# Fitting a helical minibinder to MobC

A surface that mixes nonpolar and charged side chains poses a chemical problem: burying hydrocarbon is favorable, but taking water away from a charge is costly unless a partner replaces it. The helical site on the plasmid mobilization relaxosome protein MobC, from Pedobacter sp. HMWF019, was such a surface, with aliphatic and aromatic residues set among lysines and glutamates.

Target sequence: MMSKKNLNRTRIIGLRLSPEEYQSLTEKWETSNCRRLSDYARKKLFDRAIIKSYRNKSLDDFMLEMIEVRKGLERALIGFEQSVKKLYVMDKKADVLTWIRLHDLEKKTLLIKVEEIKQKINKIADQWLQ

Starting binder, 64 residues: DSHMSARMRSWVRRVSAHANAITDILNAPDDDDDDDSDDEKIRKLLAKLLRARDHARELLALLQ

The two are predicted to dock like this:
């Protein structure tokens, strides 16, 4: 819903273009993220940067990667927690040796995912927070 | 815009802190005393693993 301020566009301007100018304008518009030619033209008249959506592509890629990393961490944490629960309820004796072998796999799986997170966080910090 | 950068820096710092804590805890040498019984060695190990789990839970929460 539009603001209570009068933001309606009620004024029209006319612009005559040569065929070459029109083709050049429409080609530039087609490579932009603007839905309408008039939206593209208005942004150019007021120096609005269209490039902002392209500059954010690496951040969008990071967000997508983090979804998959989060899923991997969640699975690794479930396995790690199950191994810790087994230790908590275990009598200590010979069962501990069997548990150590199983736990080592879950520990390594968790550490791999944590290291992936560190690497991705270091990469985004280098690109966006310096 | 600077508020967004500060929030992102805070998030990065918190994620990194928990991730580093997990690796430091799980890769640390065992804190065994030569006099420790088998029961005490298991108790120390469990305490160590629960600390790592708590950091991993916080890390997961930060990632949504």
């Amino acid at each position: 819903m539009m603001s209570k301020k009068n933001l309606n566009r009620t004024r029209i301007i006319g612009l005559r273009l040569s065929p070459e100018e029109y083709q050049s304008l429409t080609e530039k518009w087609e490579t932009s993220n603007c839905r309408r030619l008039s939206d593209y033209a208005r942004k150019k008249l007021f120096d609005r940067a269209i490039i902002k959506s392209y500059r954010n592509k690496s951040l969008d890629d990071f967000m997508l990667e983090m979804i998959e990393v989060r899923k991997g961490l969640e699975r690794a944490l479930i396995g790690f927690e199950q191994s810790v629960k087994k230790l908590y309820v275990m009598d200590k004796k010979a069962d501990v040796l069997t548990w150590i072998r199983l736990h080592d796999l879950e520990k390594k799986t968790l550490l791999i995912k944590v290291e992936e997170i560190k690497q991705k966080i270091n990469k985004i910090a280098d690109q966006w927070l310096q | 815009d600077s508020h967004m950068s500060a929030r992102m820096r805070s998030w990065v710092r918190r994620v990194s802190a928990h991730a580093n804590a997990i690796t430091d805890i799980l890769n640390a040498p065992d804190d065994d005393d030569d006099d420790d019984s088998d029961d005490e060695k298991i108790r120390k190990l469990l305490a160590k693993l629960l600390r790592a789990r708590d950091h991993a839970r916080e890390l997961l929460a930060l990632l949504q």

All structures and changes in binding described here came from prediction, not experiment.

The binder presented two helices to the site. The first ran along target residues from L129 to K107, and the second from L87 to M66. Each variant carried substitutions in the binder and was compared with the working design, the best one found up to that point.

## 1. W11M, V12Y, N20D and I42R

The variant combining W11M, V12Y, N20D and I42R scored far below the starting design. It could not be placed reliably on MobC, so its contacts were unknown. Originally, W11 had packed against target F62 and I121, V12 against target I121 and L129, and I42 against target L87, while N20 had hydrogen-bonded to target K118. No single substitution could be blamed.

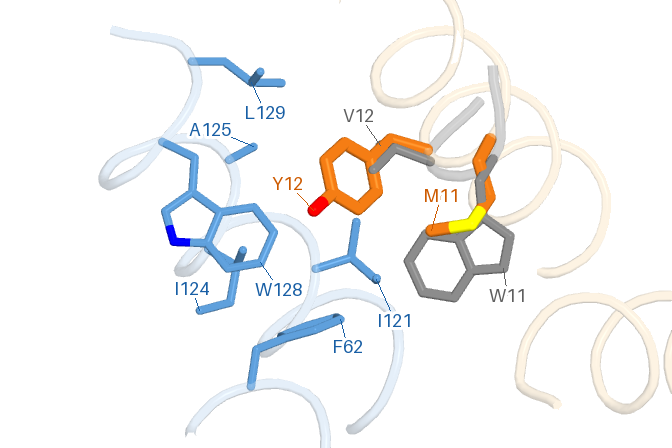
V12Y and W11M near target F62, I121 and L129, with old side chains gray, new ones orange and target residues blue. In every panel, a dashed line is a polar contact in that particular model; the text goes by what most predictions agree on, which may be fewer bonds.

## 2. L60Y

L60Y scored below the working design. The tyrosine, on the second helix, kept leucine's contacts with target L73 and E74 and added target R70, but binder A56 lost target L77. The larger ring may have disturbed neighboring packing, despite contacts gained elsewhere.

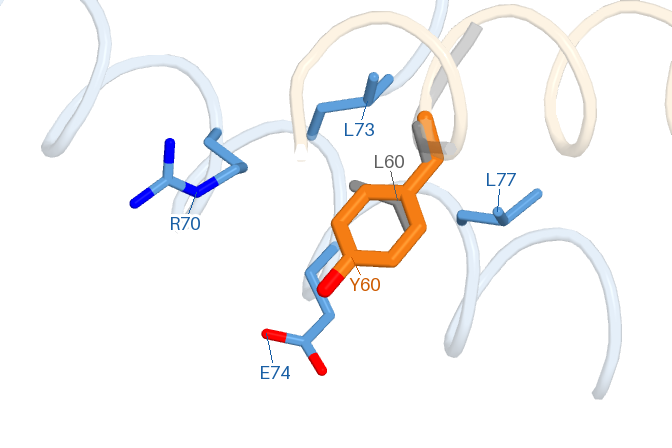
L60Y beside target R70, L73, E74 and L77.

## 3. L59I

With L59I, the binder scored far below the working design. Leucine had bridged target L73 and I117, whereas isoleucine reached only L73, and binder L63 also lost I117. The two side chains are isomers, so shape probably mattered: isoleucine branches nearer the backbone and suits a helix less well.

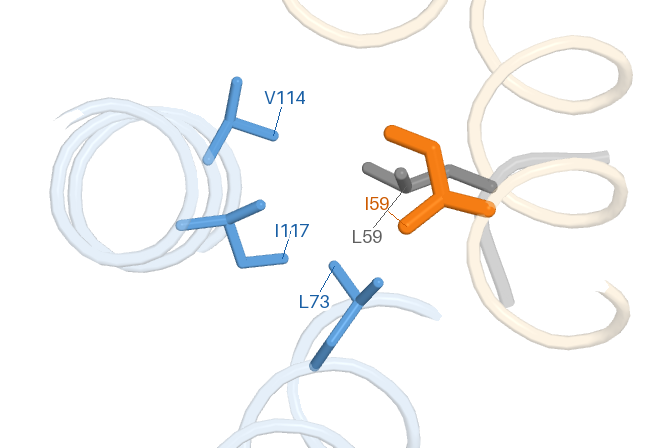
L59I with target L73, V114 and I117.

## 4. A19L, I22V, A56M and Q64S

Together, A19L, I22V, A56M and Q64S scored far below the working design. Binder L19 added target V114 and I117 to alanine's contact with K118, and M56 spread from target L77 to F80 and L110. The shorter V22 only grazed target V114, and position 64 remained peripheral. Binder L59 and L63 both lost target I117, suggesting that the added bulk displaced existing packing.

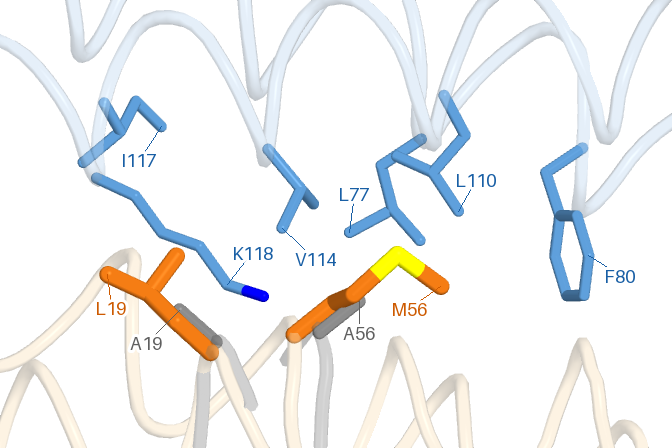
A19L and A56M among target L77, F80, L110, V114, I117 and K118.

## 5. T23V

The single substitution T23V scored far below the working design. On the first helix, threonine had packed against target L111 and K118 and hydrogen-bonded to the lysine. Valine, similar in shape but with a methyl in place of the hydroxyl, retained only L111. This suggested a need for polarity beside the charged amine.

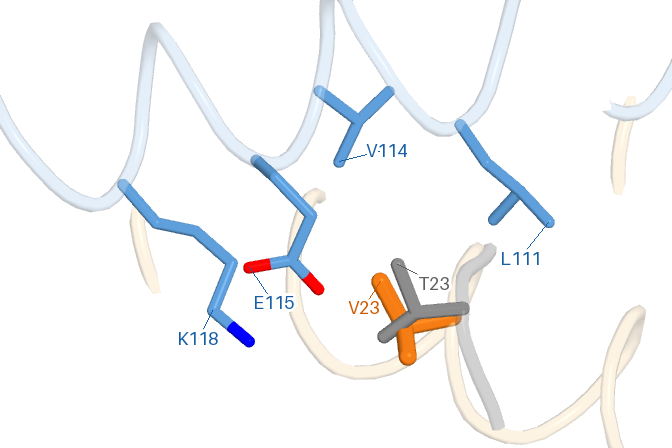
T23V near target L111 and K118.

## 6. T23D

T23D scored about level with the working design and was not kept. Aspartate formed a salt bridge with target K118, but gave up packing on target L111 and approached the like charge of target E115. Elsewhere, binder R9 gained a hydrogen bond to the backbone of target L129. The gains and costs plausibly canceled.

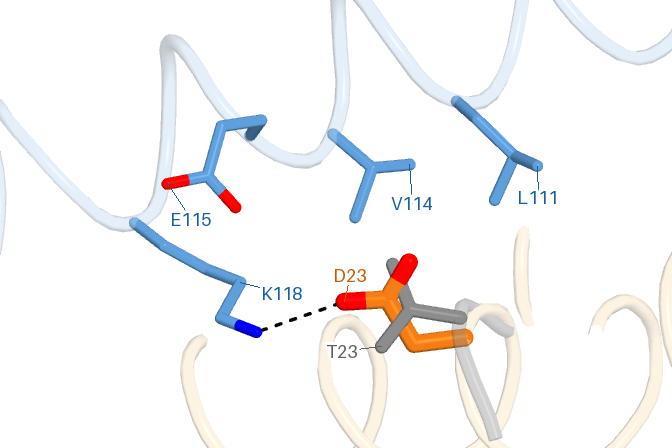
T23D with target L111, E115 and K118.

## 7. T23L

Leucine at the same position, T23L, scored far below the working design. No trustworthy bound arrangement emerged, leaving no new contacts to examine. Like valine, leucine could not replace threonine's hydrogen bond to target K118.

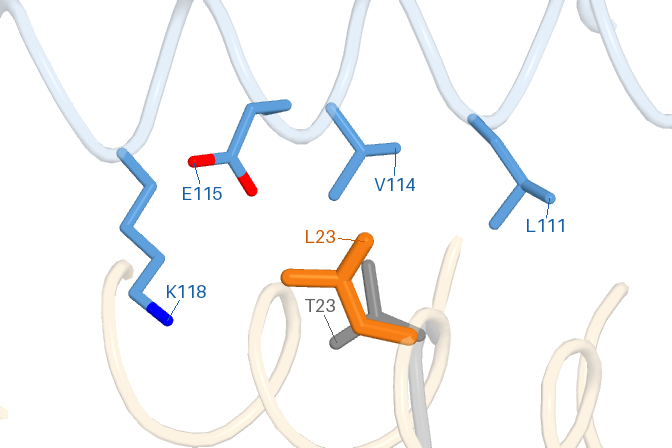
T23L alongside target L111, V114, E115 and K118.

## 8. S16F

S16F left the score essentially unchanged and was set aside. Serine had only brushed target I121, while phenylalanine packed against target K118, I121 and N122. Binder T23, however, lost its hydrogen bond to K118, so the new packing may merely have compensated for that loss.

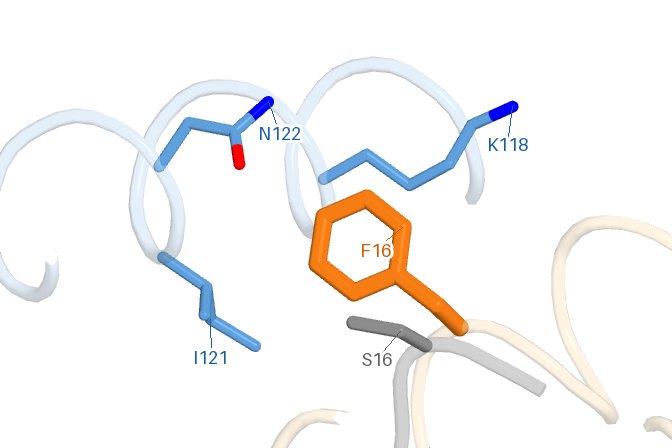
S16F next to target K118, I121 and N122.

## 9. L49G

L49G scored above the working design and replaced it. Leucine, in the second helix, had packed against target F80, V84, W99 and H103, whereas glycine made only glancing contact with F80 and V84. Binder I42 gained target V96 and binder A52 gained target F80, although binder L45 lost target L87. Glycine usually destabilizes a helix, but removing the side chain may have let this one settle more comfortably against the aromatic patch.

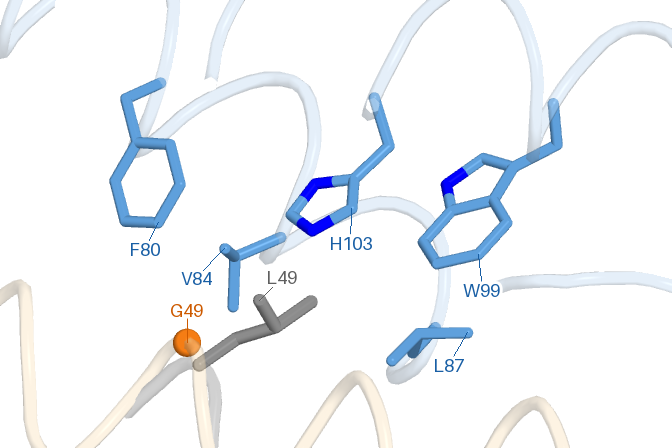
L49G facing target F80, V84, W99 and H103.

## 10. L26I, L45H, A56L and L63F

On the new L49G background, L26I, L45H, A56L and L63F scored far below the working design. Binder I26 exchanged target L111 for L110, and H45 lost target H103. The enlarged L56 and F63 both reached target L73, a partner of binder L59, which itself lost target I117. Crowding was a possible cause, though the substitutions were not tested separately.

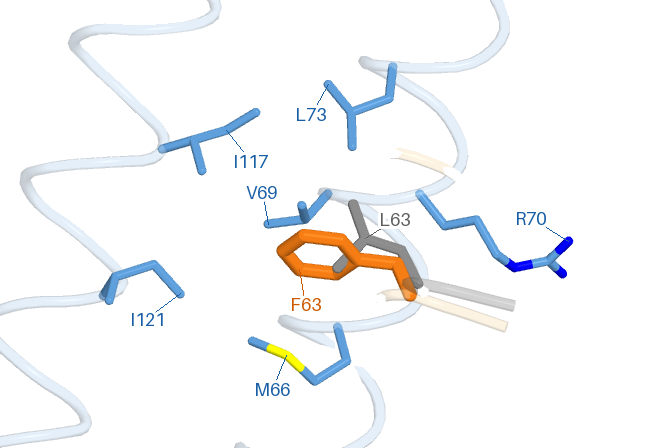
L63F amid target M66, V69, R70 and L73.

## 11. I42A

I42A scored on a par with the working design and was not carried forward. Isoleucine had touched target L87, M90 and V96; alanine touched target W99 instead. Binder L46 gained target V84, while binder A52 lost target F80. A large side chain appeared unnecessary at position 42.

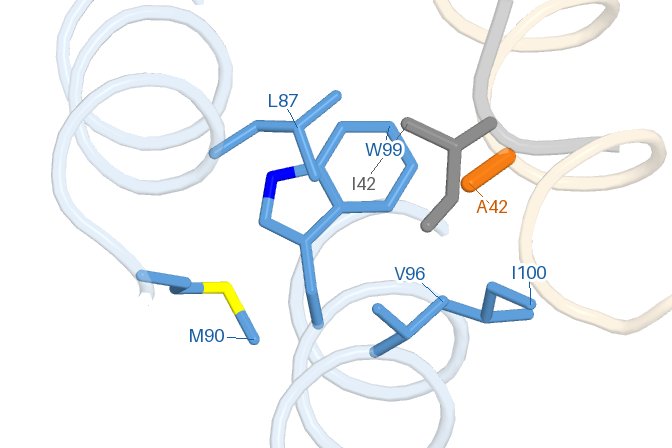
I42A with target L87, M90, V96 and W99.

## 12. S5R, V15I, L26F and L60I

The combination of S5R, V15I, L26F and L60I scored below the working design. Binder I15 stayed on target I121, F26 added target F80, and I60 added target L77. Against these gains, binder R5 lay near the like-charged target R55, and binder T23, L59 and L63 lost target L111, I117 and M66, respectively. Repulsion or disturbed packing could each have contributed.

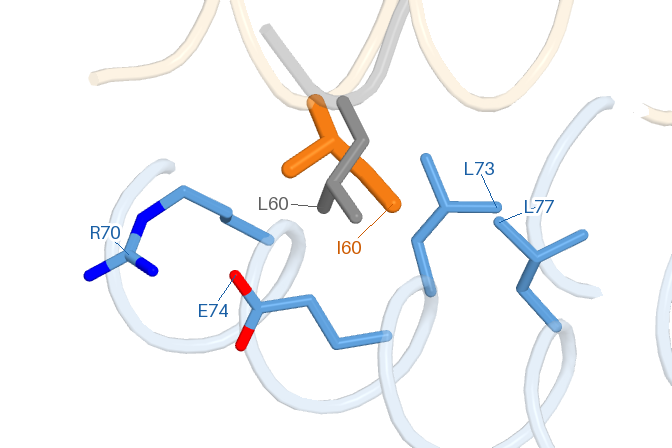
L60I near target R70, L73, E74 and L77.

## 13. T23V with G49 present

Repeated on the L49G background, T23V scored below the working design, though less severely than before. Valine again retained target L111 and lost K118, and binder L59 also lost target I117. The preference for a polar residue at position 23 thus held in both backgrounds.

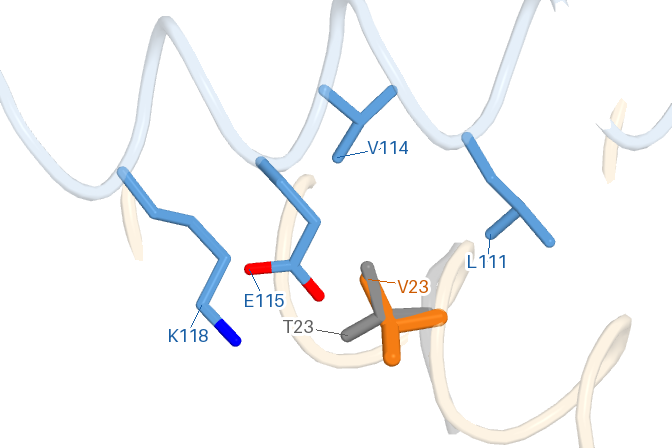
T23V beside target L111, V114, E115 and K118.

## 14. M8Y, L45H, L46F and L60E

A variant bearing M8Y, L45H, L46F and L60E scored far below the working design. Binder Y8 touched target L59 where methionine had touched L129, H45 lost target H103, and F46 added target V84. Binder E60 lost target L73 and placed a carboxylate beside target E74. Trading nonpolar packing for charge repulsion was a plausible cost, but was not isolated.

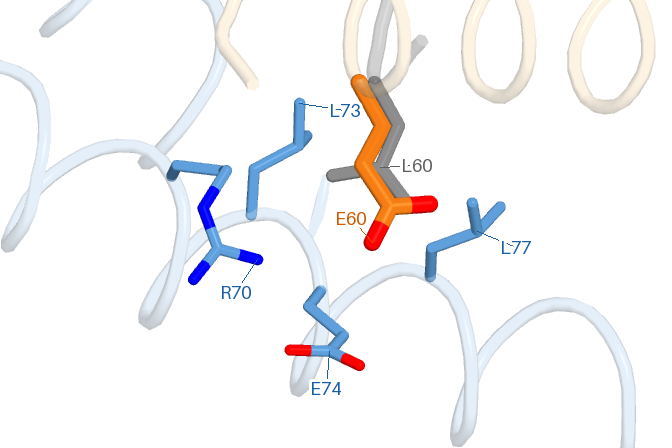
L60E next to target L73 and E74.

## 15. T23W, L45I, L59T and L60Y

When T23W, L45I, L59T and L60Y were combined, the result scored far below the working design. Binder W23 lost target K118, I45 kept only target W99, T59 lost target I117, and Y60 exchanged target L73 for R70. The losses at positions 23 and 59 echoed those of T23V and L59I, although their shares here were unknown.

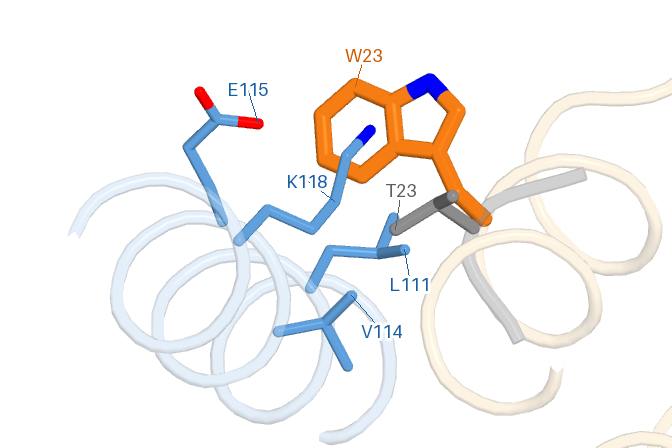
T23W with target L111, V114, E115 and K118.

## 16. S5R, L46F, L50Y and L59N

S5R, L46F, L50Y and L59N jointly scored below the working design. Binder R5 packed against target L129 but again approached target R55. Binder F46 traded target L87 for V84, which Y50 touched as leucine had. The polar N59 lost target I117 and scarcely met L73. A new salt bridge between binder R53 and target E81 apparently did not offset the losses.

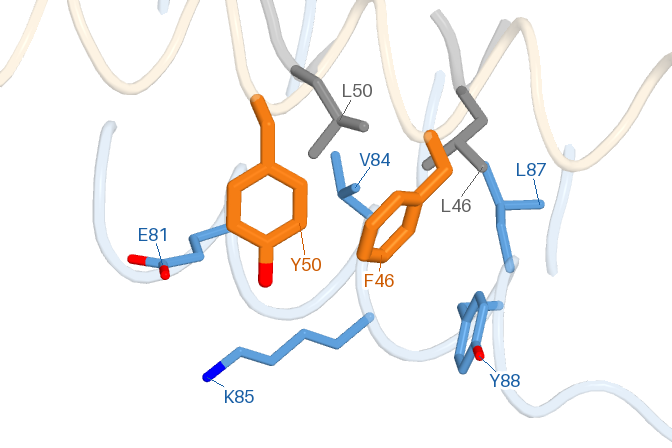
L46F and L50Y near target V84, L87 and Y88.

## 17. A6P, V12I, I42A and L46A

The variant with A6P, V12I, I42A and L46A scored above the working design, and all four substitutions were carried forward. Position 6 had no persistent target contact before or after, and I12 only skimmed the target where valine had packed against I121 and L129. Binder A42 met target L87, W99 and I100, A46 kept target Y88 but lost L87, and binder D38 gained target L97. Smaller side chains may have allowed a closer fit, but I42A alone had been neutral, and no single substitution could be credited.

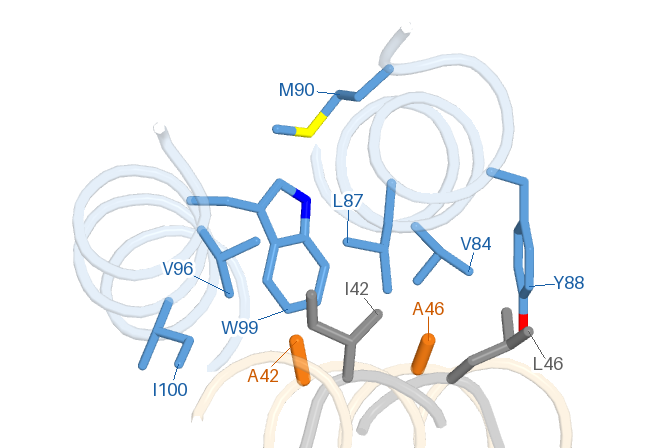
I42A and L46A among target L87, Y88, W99 and I100.

## 18. D39Q, G49P, L60V and L63V

Introducing D39Q, G49P, L60V and L63V gave a variant that scored far below the working design. Binder Q39 hydrogen-bonded to the backbone of target L87, P49 packed against target F80 and H103, and V63 added target I67. However, V60 lost target L73, binder L45 lost target W99, and binder A46 and L50 lost target Y88. Proline lacks the backbone NH needed within a helix and valine is a poor helix former, so distortion was a reasonable suspicion.

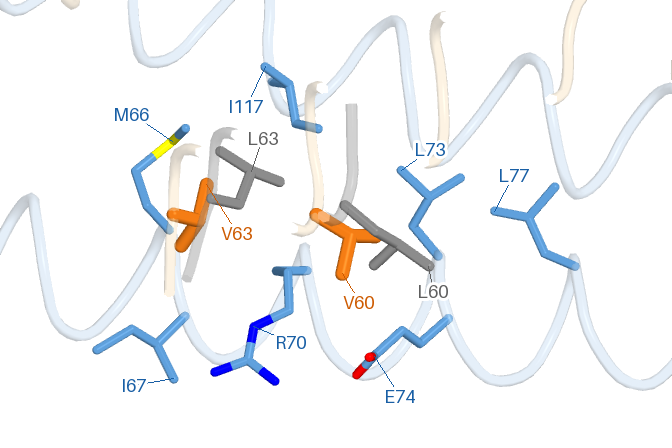
L60V and L63V with target M66, I67, R70, L73 and E74.

## The final design

Variant 17 was the best overall. It carried A6P, V12I, I42A, L46A and L49G, scored far above the starting design, and had a confidently predicted interface.

Final sequence: DSHMSPRMRSWIRRVSAHANAITDILNAPDDDDDDDSDDEKARKLAAKGLRARDHARELLALLQ

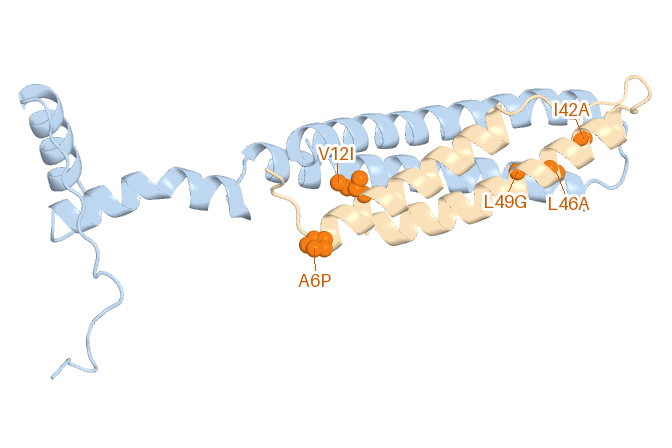
The final complex, with the target pale blue, the binder pale orange and side chains that differ from the start as orange spheres.

## What MobC wanted from a binder

Along the first helix, the predictions favored a nonpolar face interrupted by partners for target K118. Binder W11 and V15 covered target I121, I22 met target V114, and L26 met target K107 and L111, while N20 and T23 hydrogen-bonded to the lysine. Position 23 did best with a small polar side chain, threonine or aspartate, and poorly with valine or leucine.

On the second helix, the predictions favored leucine at position 59, spanning target L73 and I117, and at position 60, against target R70, L73 and E74. The final design also kept L63 on target M66 and R70, and salt bridges from R53 and R57 to target E81. Toward target F80, Y88 and W99, they favored less bulk: glycine at 49 and, with less certainty, alanines at 42 and 46, beside the retained L45 and L50.

The clearest predicted liabilities were a nonpolar residue at position 23 and changes that separated position 59 from target I117. Like charges beside target R55 or E74, proline at 49 and larger residues at 56 also appeared disfavored, though only in combinations. Throughout, extra contacts were an unreliable guide to better predicted binding.